# Mutating a minibinder against a Rhodobacterales thioesterase

The site on this Rhodobacterales thioesterase posed a mixed chemical problem: nonpolar side chains on helices and a strand lay among acidic and amide groups. A binder had to cover the former without burying the latter unpaired.

Target sequence: MVETDYGLPDSAGLVCWTGQVGPGDIDENGHMNVRSYDRVLEEADMAFFYTMGWTPEYPQVERKGFFRVEKHVRYQSELLLDAPLVATAWLIATDLKRFQLFFQLWHAQTRARAATMETLLLHMDLTSRRPAAMPQGPMAQNWTALQDLQDGVPVPQGIGRKVSFHKQD

Starting binder: MSKKEIEIVVRRKLNKKGWALALSYEDRLKLGNPGLVMLKVDESDPKNPKLIVFNPPDSPESEKYELVGEPKIEGKYVIAKIRAKK

Computed backbone of the complex, before any changes:
């Protein structure tokens, strides 16, 4: 189990962001709008990278960065004003050049999963503008630690889903 | 209050390999994101297993953590006090 302080299932992964549904997130029927789900999930993505050791100085000093190249978002339940939120990150796979991640957005009190975001990122050399493996160091060690924490933990449901109206198990 | 003077009591569930994340999300934020500091049961002597704090190897010494006193095991949970190294 990666995080236990929020009562989430083991498959949630690493807690990387908390927040709350605010008035600016709500449509006229009192439900969180799609743009706000997407904003929150992108904030969680960024906060996760800060947790893993990324800082704004990384592109400036190391001349390296992360490019988001694919994402797939599913909206699974409505969220109301003042809902307390927590986001978690699950590492699907990495070779330290490519990163597949699964972000999950949870209602922090009911523990319902409200949305998911599956992403593919590339680590880039900013001078050549080509994919490159992350250098050895503290950041790379955090990815190893995350893999160790997840080892033997059940994989979250919903990875690899396609846009489709056909039901699957 | 400086990070180096703060002692943190943690209650963590060990995974099947005897690892746990040492710091909660809220503690990590308060401490400036020190990386994924872990607790590990070291069973190199199976008659005397012990809990150690595992720091990322290349972290600055100012961001490394150590146990304070004796940890306690309650079923599948470990209760420990930790603080930043000097």
């Amino acid at each position: 189990m990666v995080e236990t302080d929020y009562g989430l299932p083991d498959s949630a992964g690493l807690v990387c962001w908390t927040g709350q549904v605010g008035p600016g997130d709500i449509d006229e029927n009192g439900h969180m709008n799609v743009r706000s789900y997407d904003r929150v999930l992108e904030e969680a993505d960024m906060a996760f990278f800060y947790t893993m050791g990324w800082t704004p100085e990384y592109p400036q000093v190391e001349r390296k960065g992360f490019f988001r190249v694919e994402k797939h978002v599913r909206y699974q339940s409505e969220l109301l004003l003042d809902a307390p939120l927590v986001a978690t990150a699950w590492l699907i796979a990495t070779d330290l050049k490519r990163f597949q991640l699964f972000f999950q957005l949870w209602h922090a009190q009911t523990r319902a999963r409200a949305a998911t975001m599956e992403t593919l990122l590339l680590h880039m050399d900013l001078t050549s503008r080509r994919p490159a493996a992350m250098p050895q160091g503290p950041m790379a060690q955090n990815w190893t630690a995350l893999q160790d924490l997840q080892d033997g933990v059940p994989v979250p449901q919903g990875i690899g889903r396609k846009v489709s109206f056909h039901k699957q198990d | 209050m400086s990070k180096k003077e703060i002692e943190i009591v943690v209650r963590r569930k060990l995974n099947k390999k005897g690892w746990a994340l040492a710091l909660s999300y809220e503690d990590r934020l308060k401490l400036g994101n020190p990386g994924l500091v872990m607790l590990k049961v070291d069973e190199s002597d199976p008659k005397n297993p012990k809990l150690i704090v595992f720091n990322p190897p290349d972290s600055p010494e100012s961001e490394k953590y150590e146990l304070v006193g004796e940890p306690k095991i309650e079923g599948k949970y470990v209760i420990a006090k930790i603080r930043a190294k000097k």

All structures and outcomes here were computed, and none was measured in a laboratory. Each round mutated the parent, the best design up to that point, and was compared with it.

## Round 1: R12->N/L36->I

R12->N/L36->I increased predicted affinity, and this variant became the parent. On the first strand, N12 traded a salt bridge with target D5 for hydrogen bonds to target T4. Loop residue I36 kept leucine's contacts with target M52, N142 and A145 but lost L14 and L146. Binder L21 and R28 now reached target L14, and binder N33 reached target Y50, so wider repacking may have contributed.

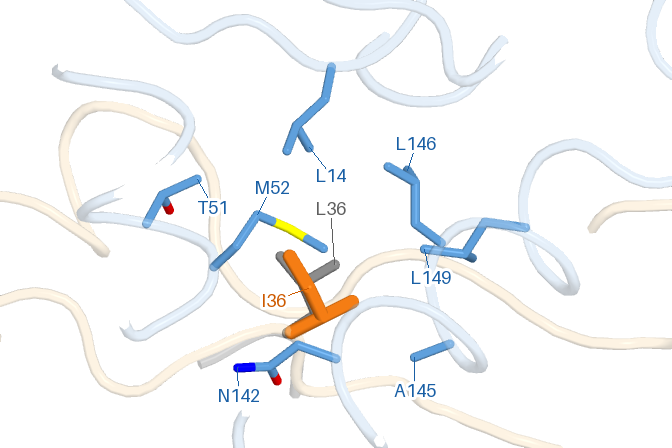
L36->I near target M52, N142 and A145, with the old side chain gray, the new one orange and target residues blue. In every panel, a dashed line is a polar contact in that particular model; only those that persist from model to model count as bonds in the text.

## Round 2: W19->E/N33->W

Predicted affinity decreased with W19->E/N33->W. Loop residue W19 had rested against target D148, and glutamate put a like charge there. Repulsion plausibly outweighed a new salt bridge from binder K17 to the same aspartate. In another loop, W33 retained asparagine's contacts with target Y50 and T51.

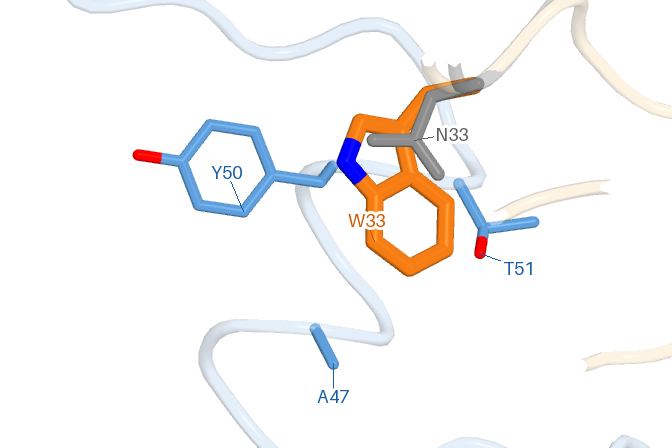
N33->W beside target A47, Y50 and T51.

## Round 3: L23->S/E26->M/I36->F

L23->S/E26->M/I36->F sharply decreased predicted affinity, leaving no reliable binding pose. Loop residue L23 had only grazed target E3. Methionine could not reproduce the hydrogen bond from helical E26 to target Y6, and phenylalanine may have crowded the space I36 filled.

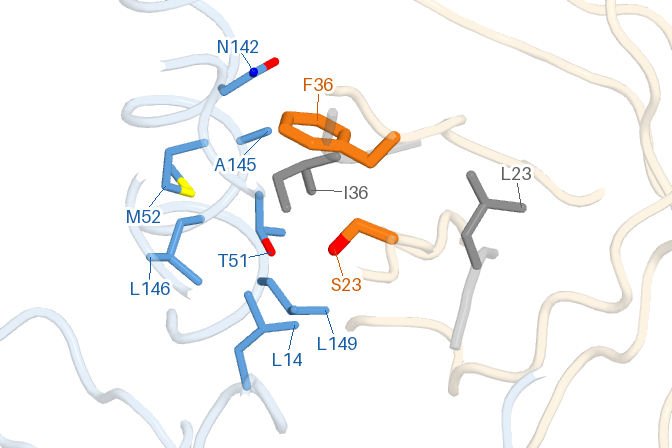
I36->F and L23->S, with target M52, N142 and A145.

## Round 4: S24->P/Y25->F/Y77->R

With S24->P/Y25->F/Y77->R, predicted affinity fell steeply and the binder could not be placed with confidence. S24 and strand residue Y77 had lightly touched target E3 and T4, respectively. Helical Y25 had covered target V15 through T18, its backbone bonding to target E3. Proline just before it may have disturbed that geometry.

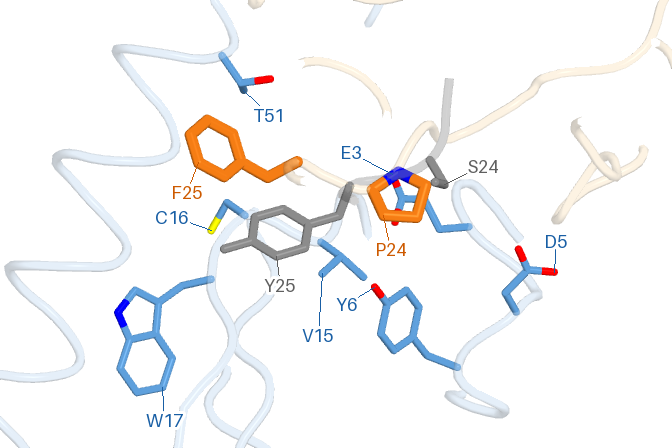
Y25->F and S24->P overlaid on the parent's pose, near target E3, V15, C16 and W17.

## Round 5: R11->F/A20->L

R11->F/A20->L caused a large decrease in predicted affinity, with no dependable pose. Strand residue R11 and loop residue A20 had been marginal neighbors of target T4 and L149, respectively. Those faint contacts did not explain the loss.

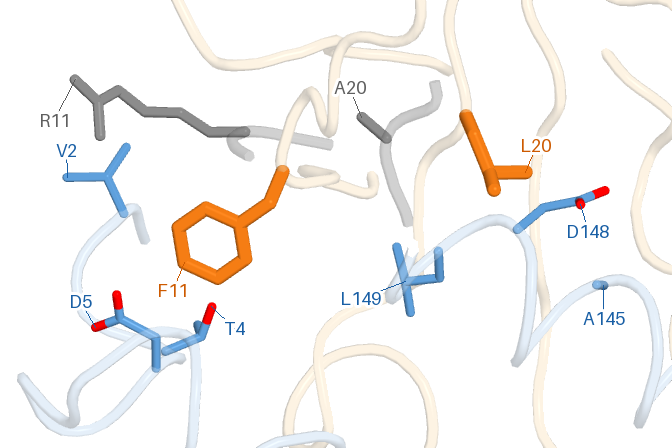
A20->L and R11->F, with target T4, D148 and L149.

## Round 6: R28->K/P57->G

Predicted affinity dropped greatly after R28->K/P57->G. Helical R28 had paired with target E3, lain against L14, and hydrogen-bonded to T51 and the V15 backbone. Lysine merely touched target T51, suggesting that charge alone could not replace arginine's branched array of donors. Glycine also gave up most of loop residue P57's packing against target Q141.

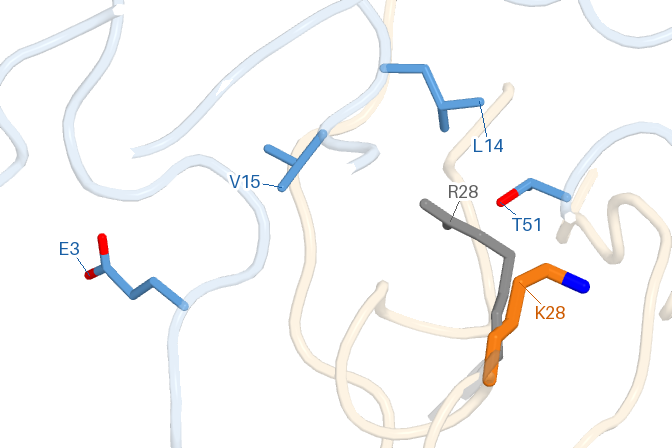
R28->K among target E3, L14, V15 and T51.

## Round 7: N33->W/G35->S

For N33->W/G35->S, predicted affinity was much lower. W33 still met target Y50 and T51, while loop position 35 lost its faint touch on T51. The binder shifted, breaking the bond from its N12 to the target T4 backbone and parting its L21 from target L149. Added bulk in this loop may have displaced it.

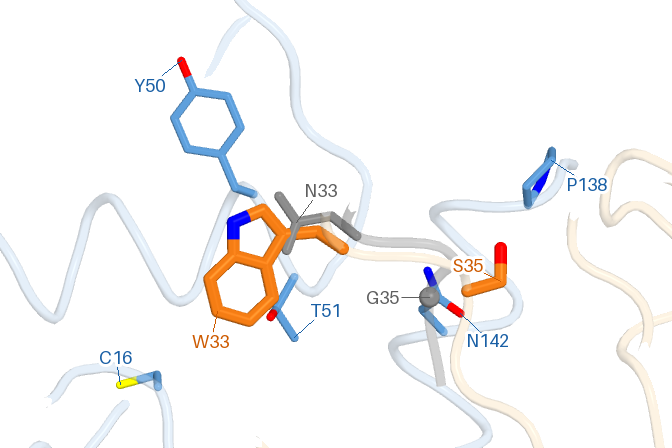
N33->W and G35->S near target Y50, T51 and N142.

## Round 8: K13->S/N15->L/N33->H

K13->S/N15->L/N33->H decreased predicted affinity substantially. S13 lost lysine's light contacts, L15 lost asparagine's hydrogen bond to the target D148 backbone, and H33 kept target Y50 but not T51. The pose moved, and new bonds from the first strand to target T4 and D5 evidently did not offset losses that included binder K17's salt bridge with target D151.

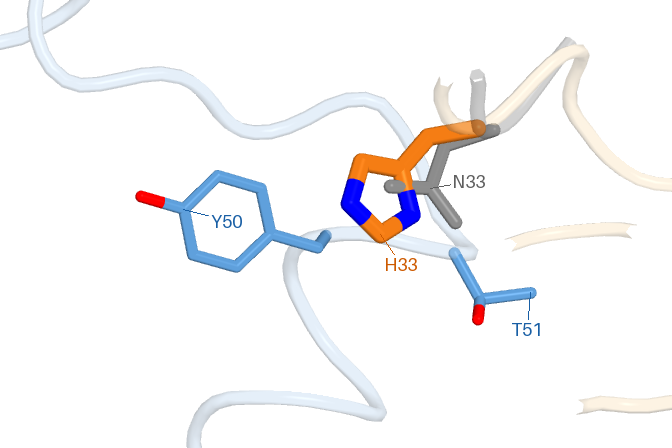
N33->H beside target Y50 and T51.

## Round 9: S24->N/I36->P

A large decrease in predicted affinity followed S24->N/I36->P. N24 gained contact with target T4, but P36 lost target M52 and A145 and the backbone hydrogen bond to N142. Proline's short ring and lack of an amide hydrogen probably suited this position poorly.

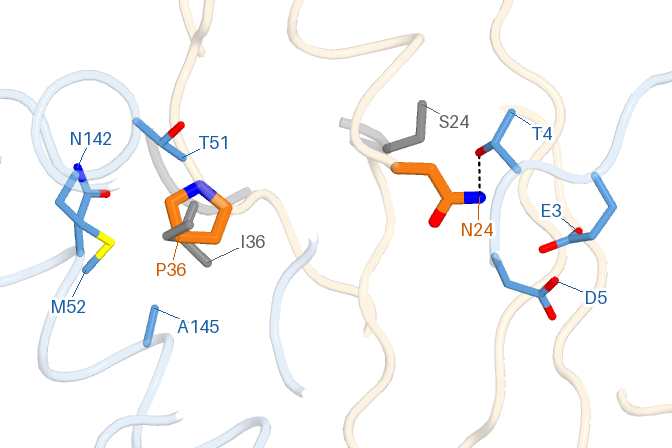
I36->P and S24->N, with target T4, M52, N142 and A145.

## Round 10: L21->A/R28->Q

L21->A/R28->Q lowered predicted affinity sharply, and no convincing pose emerged. Alanine was probably too short to match loop residue L21's reach to target L14 and L149, and neutral glutamine could not form R28's salt bridge with target E3.

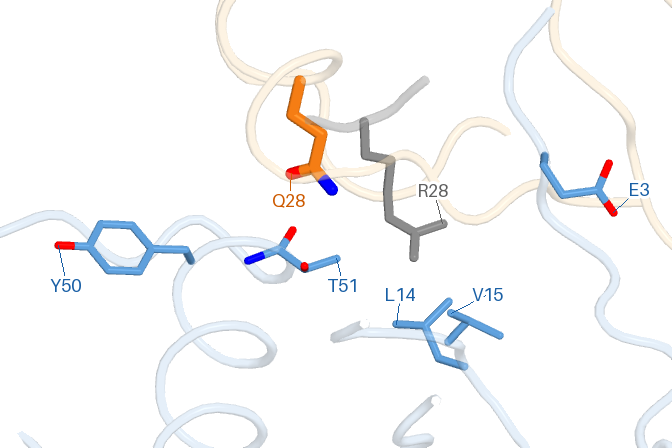
R28->Q near target E3, V15 and T51.

## Round 11: W19->H/Y25->L/N33->Y

W19->H/Y25->L/N33->Y increased predicted affinity and supplied the next parent. H19 hydrogen-bonded to target D148, where tryptophan had only packed. L25 let go of target T18 but kept V15, C16, W17 and the backbone bond to E3, so an aromatic ring appeared dispensable there. Y33 retained target Y50 and T51, while binder N12 lost its bond to the target T4 backbone. The histidine bond was a plausible benefit, though no mutation was tested alone.

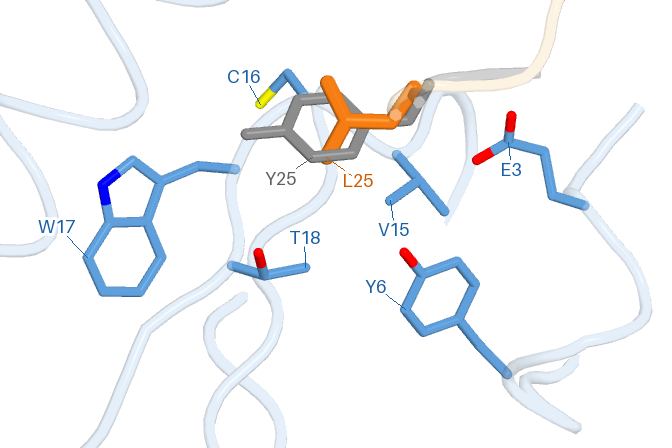
Y25->L against target V15, C16, W17 and T18.

## Round 12: L23->N/D58->S

Predicted affinity decreased markedly with L23->N/D58->S. Loop residue D58 had lain along target G137, P138 and Q141, bonding to Q141 through side chain and backbone. The shorter serine kept only target P138, a likelier cause than the loss of L23's faint contact with target E3.

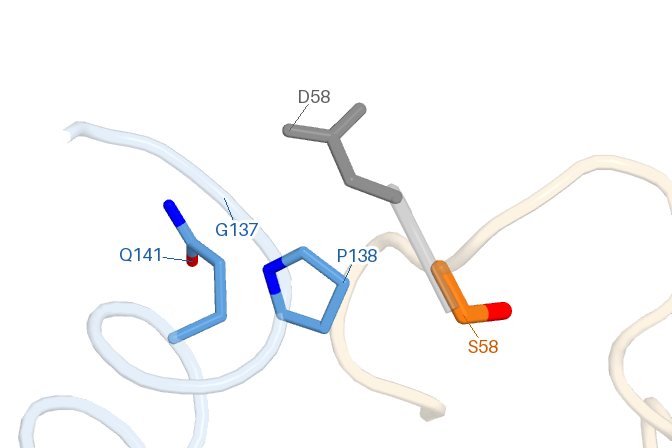
D58->S beside target G137, P138 and Q141.

## Round 13: A20->M/R28->A/M38->Y

After A20->M/R28->A/M38->Y, predicted affinity was far lower and the pose uncertain. Alanine removed R28's polar group, while methionine added bulk near target L149. On the second strand, a rigid tyrosine may have fitted target A145, D148 and L149 less well than flexible M38.

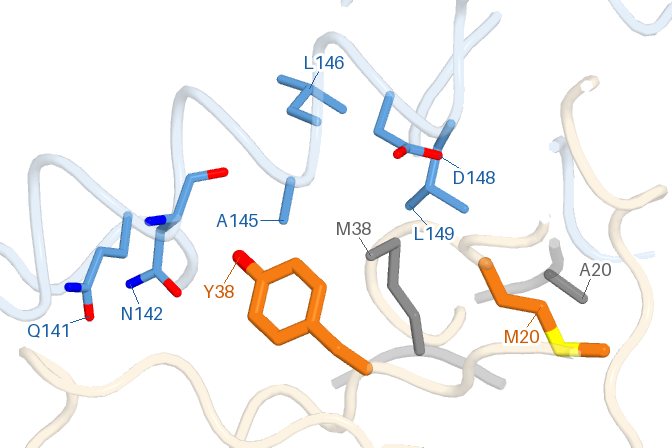
M38->Y and A20->M overlaid on the parent's pose, near target A145, D148 and L149.

## Round 14: R28->M/Y33->P

R28->M/Y33->P brought a steep decrease in predicted affinity, without a credible pose. Methionine offered length but no donors for target E3 or the V15 backbone. Proline removed the aromatic ring that had rested on target Y50 and T51.

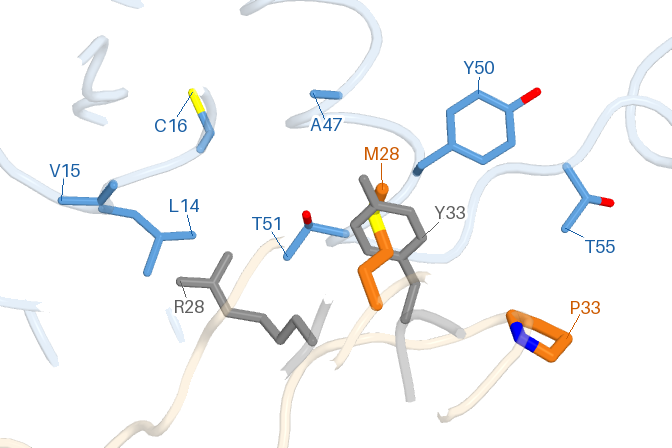
R28->M and Y33->P, with target V15, Y50 and T51.

## Round 15: K13->V/M38->R

Predicted affinity fell heavily with K13->V/M38->R, and the binder's placement became unreliable. Valine could not maintain the salt bridge that K13 made with target D10 in this parent. Arginine put a charge near nonpolar target A145 and L149, which was probably unfavorable despite the neighboring D148.

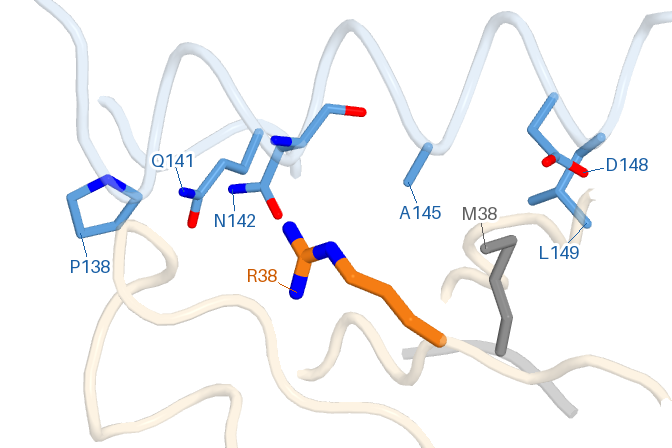
M38->R overlaid on the parent's pose, near target A145, D148 and L149.

## Round 16: L21->I/L23->P/R28->E

L21->I/L23->P/R28->E greatly decreased predicted affinity and yielded no trustworthy pose. Glutamate reversed the charge facing target E3, making repulsion likely. Isoleucine altered the shape that had met target L14 and L149, and proline may have strained the loop.

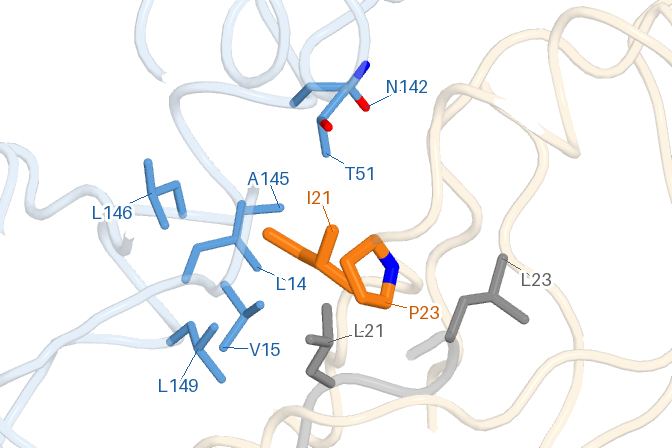
L21->I and L23->P, with target L14, V15 and L149.

## Round 17: N15->Y/R28->N

With N15->Y/R28->N, predicted affinity decreased strongly and the pose was unresolved. Tyrosine replaced the small loop amide that had bonded to the backbone of target D148 and L149. Asparagine at 28 was uncharged and probably too short to bridge target E3 and V15.

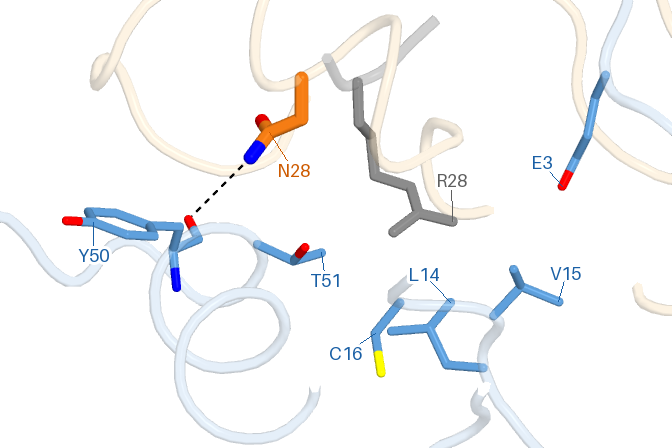
R28->N near target E3, V15 and T51.

## The final design and the site's preferences

The round 11 variant, carrying R12->N/W19->H/Y25->L/N33->Y/L36->I, was best overall. Its interface was modelled with confidence, and its predicted affinity was far above the starting design's.

Final binder: MSKKEIEIVVRNKLNKKGHALALSLEDRLKLGYPGIVMLKVDESDPKNPKLIVFNPPDSPESEKYELVGEPKIEGKYVIAKIRAKK

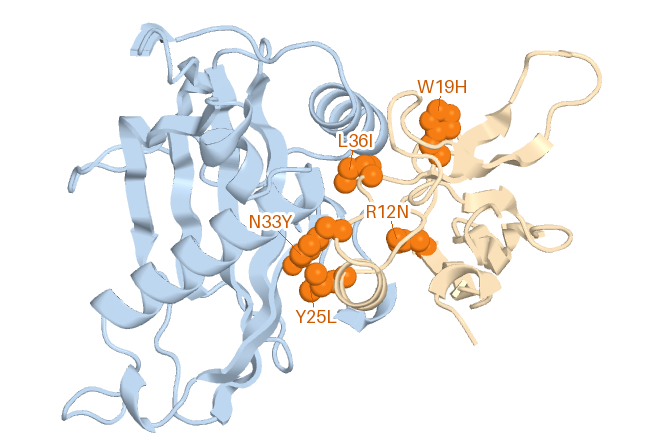
The final complex, with the target pale blue, the binder pale orange and side chains that differ from the start as orange spheres.

The predictions favored medium-sized nonpolar side chains at the core: binder L21 on target L14 and L149, L25 on V15 through W17, I36 on M52 and A145, and M38 on A145 and L149. Binder Y33 covered target Y50 and T51, although contacts alone did not distinguish it from tryptophan.

Around that core, they favored matched polar partners: binder R28 for target E3 and the V15 backbone, K13 for D10, K17 for D151, H19 for D148, N15 for the backbone of D148 and L149, and D58 for Q141. Every variant that replaced R28 lost much of its predicted affinity, though each also carried other mutations.

With the same caveat, the predictions argued against acids facing target E3 or D148, a shorter side chain at binder 58, extra bulk at 20, phenylalanine or proline at 36, and tyrosine or arginine at 38.